How can a small protein grip both a sheet and a helix when each mixes greasy side chains with charged ones? Covering nonpolar surface is favorable, but burying a charge without a partner is costly. That is the problem posed by this site on CcmK, a carboxysome shell protein from cyanobacteria.

Target sequence: MTIAIGMVQVKGYPSALQVADGMVKAAQVTVVSCESIGAAYWTVVIRGDVAEVNAAVAAGIDAVRSVHGGEVVSHQIIARPEGNLEPVLPINPDAAARLDDYLL

Starting binder, a 69-residue minibinder: ESELVLYFKSKKEAYRFIKETERKLKKKGAKNIFSFLFKEKAKDGSDEEIYILNFLLKGKPKIIIFIIN

In silico complex, binder last:
């Protein structure tokens, strides 16, 4: 069993509600956040087993189709690695460079 | 549109980097910075924290995930 985090970003509050509803009805996941980040963008965050999160994210995306003008901006699934993480050193140049590239 | 995921084995180092990241985001003009902390026990019984930064940068939504184990 692998615990995962799922995220779906949508435009519009009605879409965010349908995503959250679709996710919890389709799979055994927990909604841990449903927040606006401005400009009508909303992010719904769930957690659960990786299989459940995959199912929930798919269902959430599909649920946007029931919303007039609904738009999925992005979605992500983060499966947590088990027991094999390399430490990031203090002031890791790779992490900082990755951050800078991401923020371009 | 992809997320950025960073892994840390030290809470001290992770939160130092997170604080610097938040500072850098503000300097770059990021808007509506939202943070979320999720704590859980890993399968081996160790504590695990997931810190998520979600924000707008140049009108685009972005996500940075810090996995602290």
């Amino acid at each position: 069993m692998t615990i995962a985090i799922g995220m779906v970003q949508v435009k519009g509050y009605p879409s965010a509600l349908q995503v959250a509803d679709g996710m919890v009805k389709a799979a055994q996941v927990t909604v841990v956040s449903c927040e606006s980040i401005g400009a009508a963008y909303w992010t719904v965050v769930i957690r659960g087993d990786v299989a459940e999160v995959n199912a929930a994210v798919a269902a959430g995306i599909d649920a946007v189709r029931s919303v007039h003008g609904g738009e999925v901006v992005s979605h992500q699934i983060i499966a947590r690695p088990e027991g094999n993480l390399e430490p990031v050193l203090p002031i890791n140049p790779d992490a900082a460079a990755r951050l800078d590239d991401y923020l371009l | 549109e992809s997320e950025l995921v960073l892994y840390f084995k030290s809470k001290k180092e992770a939160y130092r980097f997170i604080k610097e990241t938040e500072r850098k985001l503000k300097k770059k003009g990021a808007k509506n910075i939202f943070s979320f902390l999720f704590k859980e026990k890993a399968k081996d019984g160790s504590d695990e924290e997931i810190y998520i930064l979600n924000f707008l940068l140049k009108g685009k939504p972005k996500i940075i995930i810090f996995i602290i184990n």

No experiment stands behind these structures or binding outcomes; all are predictions. Substitutions and the residues they replace always belong to the binder. Each mutant is made from the running best, initially the starting design, and compared with it.

Problem. Binder E3 touches target Q76 and I78, K43 pairs with target E82, P61 meets target Q9 and V73, and I63 contacts target M7 and Y102. Does E3L/K43D/P61S/I63P help or harm predicted binding?

Solution. It harms, and no reliable pose emerges. Aspartate may repel target E82, and proline may disrupt the binder's fourth strand, but neither is tested alone.

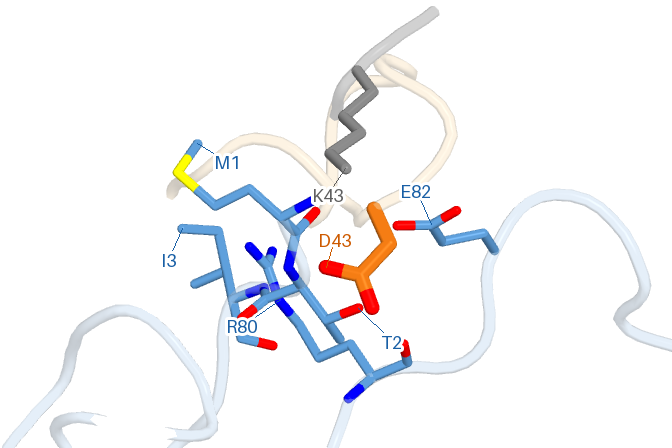
K43D near target R80 and E82, with the mutant laid onto the earlier pose, the old side chain gray, the new one orange and target residues blue. In every panel, a dashed line is a polar contact in that particular model; the text goes by what most predictions agree on, which may be fewer bonds.

Problem. Binder L4 lies against R98, L99 and Y102 of the target helix, and L57 against target L103. Any predicted penalty from L4R/L57I?

Solution. Yes, and the placement becomes uncertain. Arginine plausibly suits neither the nonpolar contact nor the positive charge of target R98, though L57I may contribute.

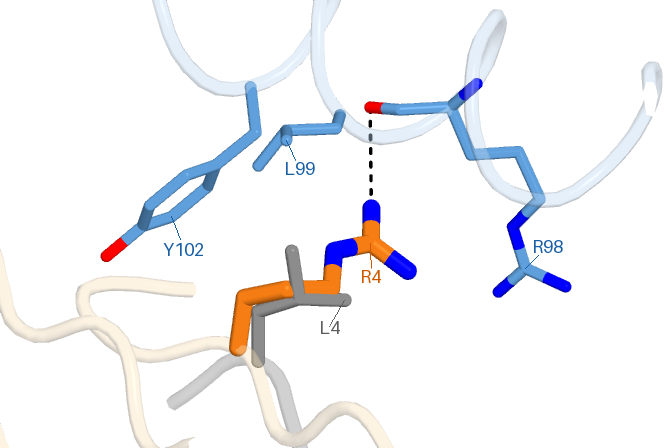
L4R with target R98, L99 and Y102.

Problem. Binder I50 rests on target R80, and P61 on target Q9 and V73. Should I50E/P61N bind more tightly or more loosely?

Solution. More loosely, by prediction, with no trustworthy pose. Glutamate could pair with arginine, but lost nonpolar packing at either position may matter more.

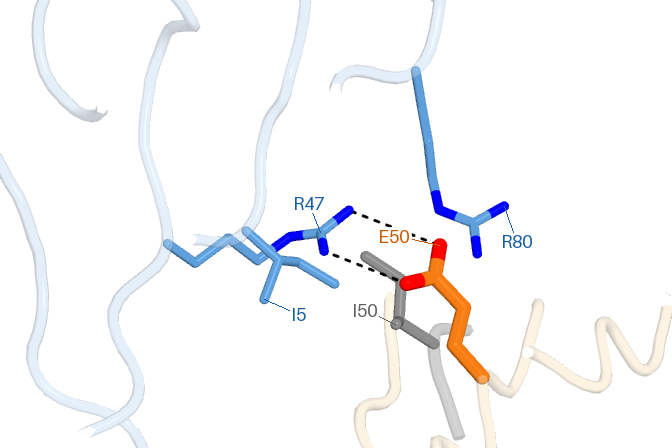
I50E with target I5, R47 and R80.

Problem. Binder L4 contacts target R98, L99 and Y102, while F34 touches target E35. Is L4D/F34N predicted to help or harm?

Solution. To harm, leaving the complex poorly defined. Both charges have now accompanied losses at position 4, suggesting a need for nonpolar packing, although neither is isolated.

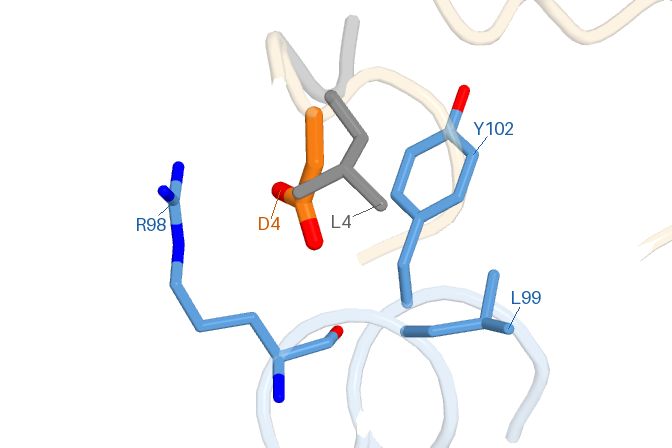
L4D with target R98, L99 and Y102, the mutant laid onto the earlier pose.

Problem. Binder F8, K28, F36 and I64 touch target V88, L103, V32/S33 and Y102, respectively. Does F8H/K28L/F36V/I64L carry a predicted penalty?

Solution. It does, and no dependable pose remains. Replacing the phenylalanines may weaken packing, but the cause is unresolved.

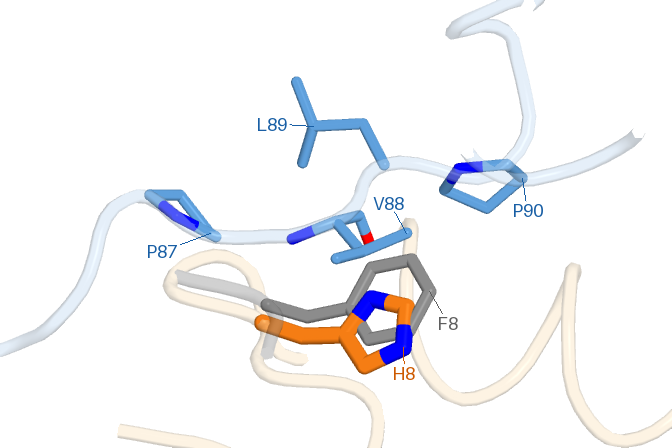
F8H with target P87, V88, L89 and P90.

Problem. Binder E1 grazes target Q76, and L6 sits against target A95 and R98. Is E1N/L6Y expected to bind more tightly or more loosely?

Solution. Neither; about as well. N1 finds no lasting partner, while Y6 touches target V88 and A95 and hydrogen-bonds to the backbone of target A95 and L99. Contacts lost elsewhere, including binder F17 with target L99, may offset this.

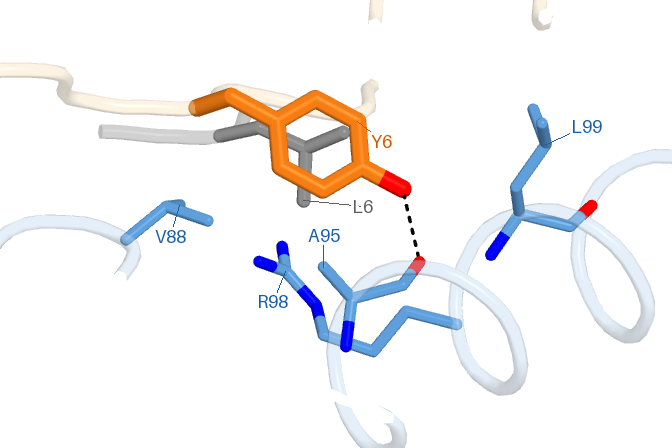
L6Y with target V88, A95, R98 and L99.

Problem. Binder E13 meets target P90, L25 meets target L103, K43 pairs with target E82, and N69 brushes target L85. Does E13I/L25Y/K43F/N69F help or harm?

Solution. It greatly harms predicted binding, and the pose is unreliable. Crowding by tyrosine or loss of the salt bridge could be responsible.

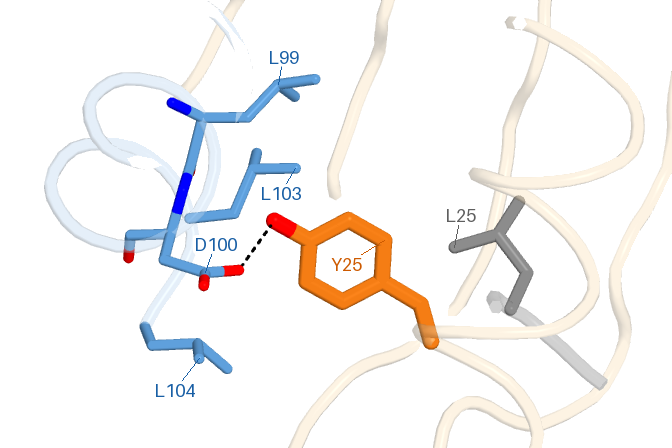
L25Y with target L99, D100, L103 and L104.

Problem. Binder N54, in the third strand, touches target I37 and hydrogen-bonds to target T43. Any predicted penalty from N54Q?

Solution. None, and no bonus either. The longer amide keeps both interactions, which probably explains the tie.

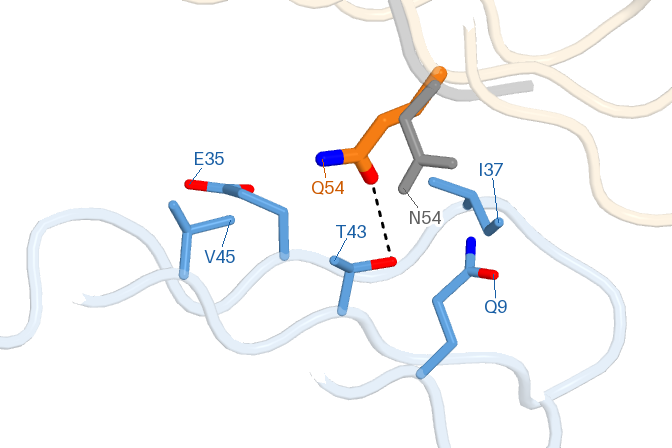
N54Q with target Q9, E35, I37, T43 and V45.

Problem. Binder E1 grazes target Q76, I33 has no stable partner, E48 pairs with target R80, and N54 contacts target I37 and T43. Does E1P/I33S/E48Y/N54Q tighten or loosen predicted binding?

Solution. It tightens it, and this mutant becomes the running best. Y48 lies against target R80 and P81 and hydrogen-bonds to the backbone of target A79, perhaps outweighing the lost salt bridge. Q54 keeps its partners, while P1 and S33 make little or no contact. No single substitution can claim the gain.

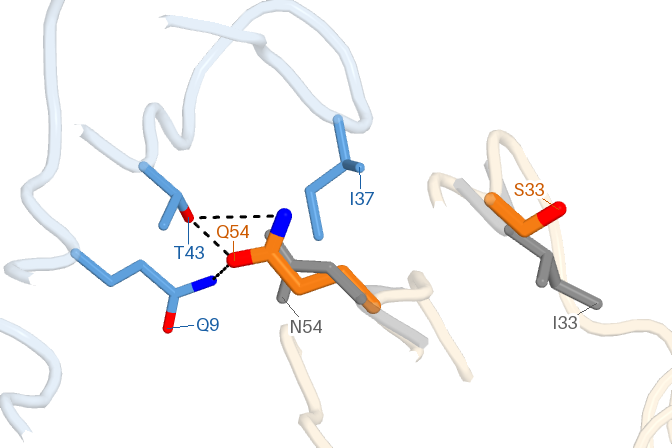
N54Q and I33S with target Q9, I37 and T43.

Problem. Binder S2 hydrogen-bonds through its backbone to target Y102, L4 contacts the target helix, A42 skims target R80, and Y48 meets target A79, R80 and P81. Does S2A/L4I/A42F/Y48N help or harm predicted binding?

Solution. It harms, with no convincing pose. Losing the tyrosine ring or reshaping position 4 may matter, but the effects cannot be separated.

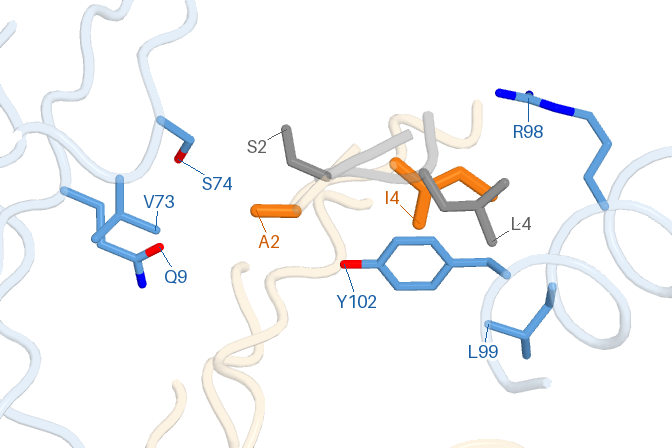
L4I and S2A with target Q9, V73, S74, R98, L99 and Y102.

Problem. Binder S35 has no steady target partner, and F55 touches target L103. Any predicted penalty from S35T/F55I?

Solution. None; it is a bonus, and both substitutions join the running best. T35 hydrogen-bonds to target E35, I55 only grazes target I37 and L103, and binder Y7 gains contacts with target I91 and N92. Both new residues are beta-branched, which may favor their strands.

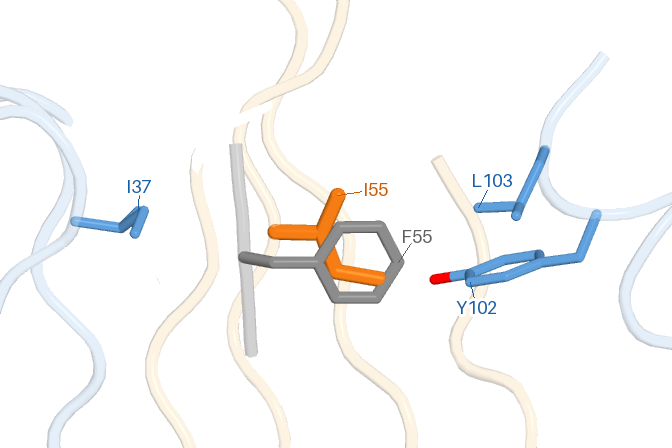
F55I with target I37, Y102 and L103.

Problem. Binder S33, in the second strand, lightly touches target E35 and I37. Should S33V bind more tightly or more loosely?

Solution. More loosely, by prediction. Valine packs against target I37, but binder L6 and Y7 lose their contacts around target N92. A local gain may shift the binder at a greater cost elsewhere.

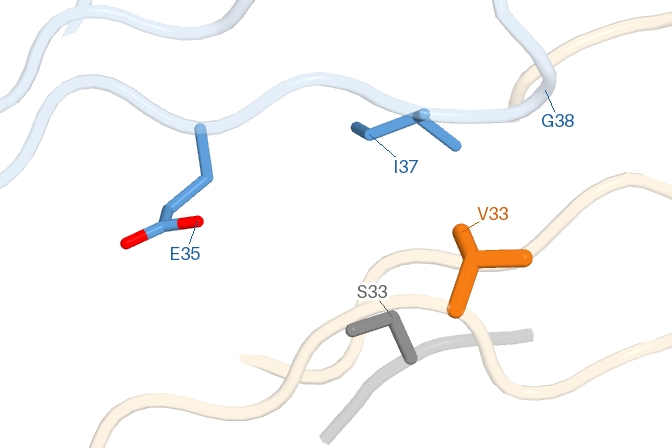
S33V with target E35, I37 and G38.

Problem. Binder V5 hydrogen-bonds through its backbone to target R98, L6 touches target N92 and A95, F17 covers target A95, A96 and L99, and I55 grazes target I37 and L103. Does V5L/L6E/F17L/I55L help or harm?

Solution. It harms predicted binding. E6 pairs with target R98, L17 keeps its partners, and L55 packs against target L103. However, position 5 loses its hydrogen bond and binder Y7 leaves target I91 and N92, which may outweigh the new salt bridge.

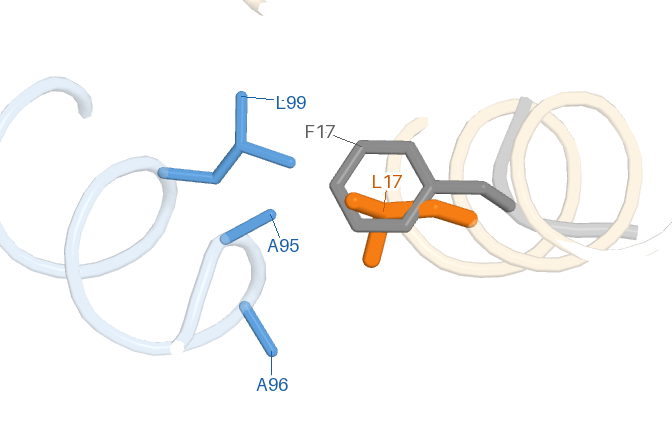
F17L with target A95, A96 and L99.

Problem. Binder L6 touches target N92 and A95, F8 skims target N92, L37 meets target V45, and I63 contacts target M7, Q9, T43 and Y102. Any predicted penalty from L6V/F8W/L37F/I63V?

Solution. Yes. V6 and W8 move to target L89 and P90, F37 loses steady contact, and V63 no longer reaches target Q9 or T43. Poorer fit against the target sheet is a plausible cause.

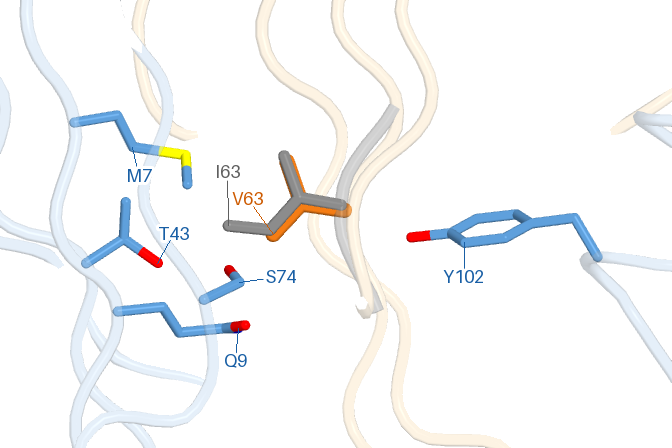
I63V with target M7, Q9, T43, S74 and Y102.

Problem. Binder E3, in the first strand, hydrogen-bonds to target S74 and touches target Q76. Is E3L expected to bind more tightly or more loosely?

Solution. Far more tightly, and it becomes the running best. Leucine packs against target M7, Q76 and I78, probably covering nonpolar surface without the cost of burying a carboxylate. The first mutant also contained E3L, so its companions or its different background likely masked the benefit.

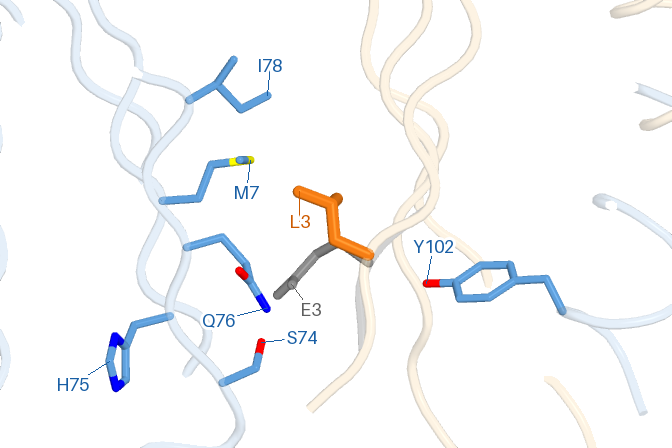
E3L with target M7, S74, H75, Q76, I78 and Y102.

Problem. Binder F8 has no stable partner, K9 touches target I91, F17 covers target A95, A96 and L99, and L56 meets target Y41. Does F8H/K9L/F17S/L56D help or harm predicted binding?

Solution. It harms greatly. H8 stays unengaged, L9 shifts to target L89, S17 loses the target helix, and D56 sets a charge against target Y41. The last two changes look costly, though neither is isolated.

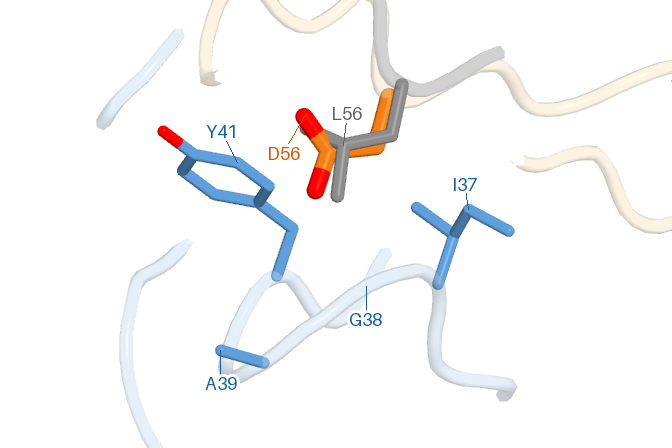
L56D with target I37, G38, A39 and Y41.

Problem. Binder S2, in the opening loop, hydrogen-bonds through its backbone to target Y102. Any predicted penalty from S2F?

Solution. None, and no bonus either. The bond persists, presumably because it does not depend on the side chain.

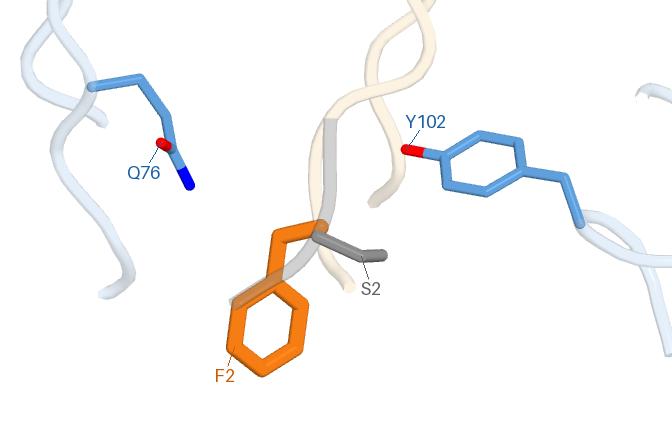
S2F with target Q76 and Y102.

Problem. Binder F38 covers target I3, I5, V32 and R47, and L56 meets target Y41. Should F38R/L56Y bind more tightly or more loosely?

Solution. Far more loosely, by prediction, with no credible pose. Arginine probably fits poorly on a greasy patch beside target R47, though L56Y may share the blame.

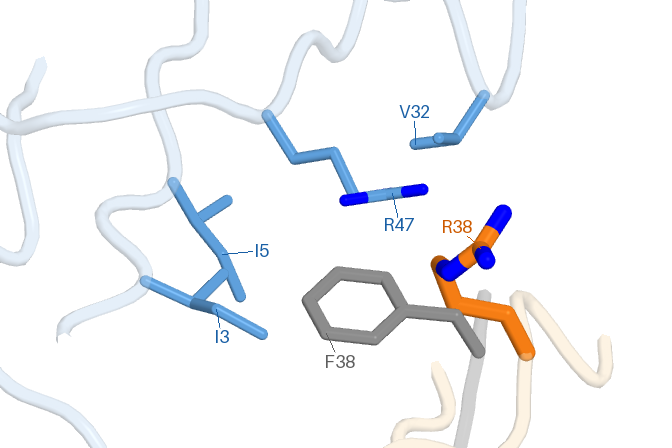
F38R with target I3, I5, V32 and R47.

Problem. Binder L37, in the second strand, rests on target V32 and V45. Does L37E help or harm predicted binding?

Solution. It harms greatly. Glutamate makes no lasting contact, and binder F38 also loses target V32. The valines offer a carboxylate no partner, and phenylalanine also lost contact here, so both shape and nonpolar character seem to matter.

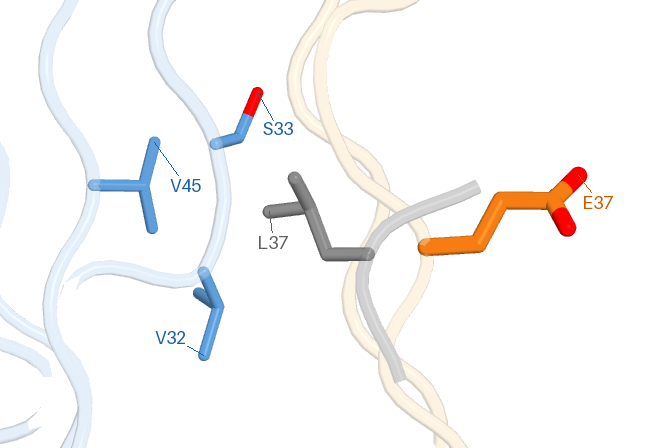
L37E with target V32, S33 and V45.

The overall best carries E1P/E3L/I33S/S35T/E48Y/N54Q/F55I. It has a confidently modelled interface and is predicted to bind far better than the starting design.

Final sequence: PSLLVLYFKSKKEAYRFIKETERKLKKKGAKNSFTFLFKEKAKDGSDYEIYILQILLKGKPKIIIFIIN

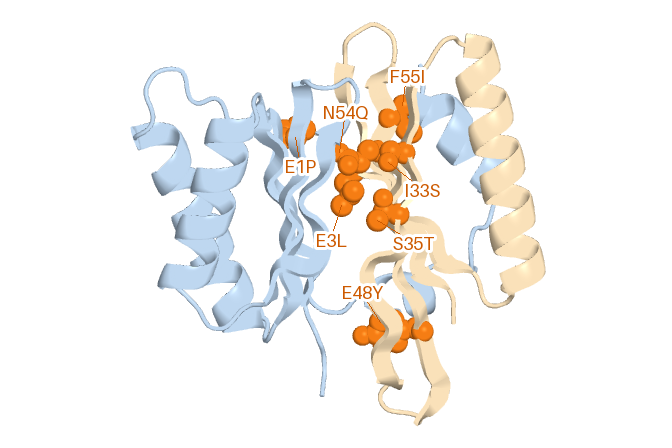
The final complex, with the target pale blue, the binder pale orange and side chains that differ from the start as orange spheres.

The predictions favor nonpolar coverage of the target sheet. The clearest evidence is for leucine at binder position 3, against target M7 and I78, and at position 37, against target V32 and V45. With less direct support, they favor binder F38 over target I3 and I5, L56 against target Y41, and nonpolar L4, F17, L25 and L57 along the target helix.

Polar contacts complete the modelled interface: an amide at binder position 54 meets target T43, binder K24 and E40 pair with target D100 and R47, and the backbone at binder positions 2 and 63 bonds to target Y102. The predictions discourage charges on the greasy patches, a small polar residue at binder position 17, and valine in place of binder S33, where an added contact comes with losses elsewhere.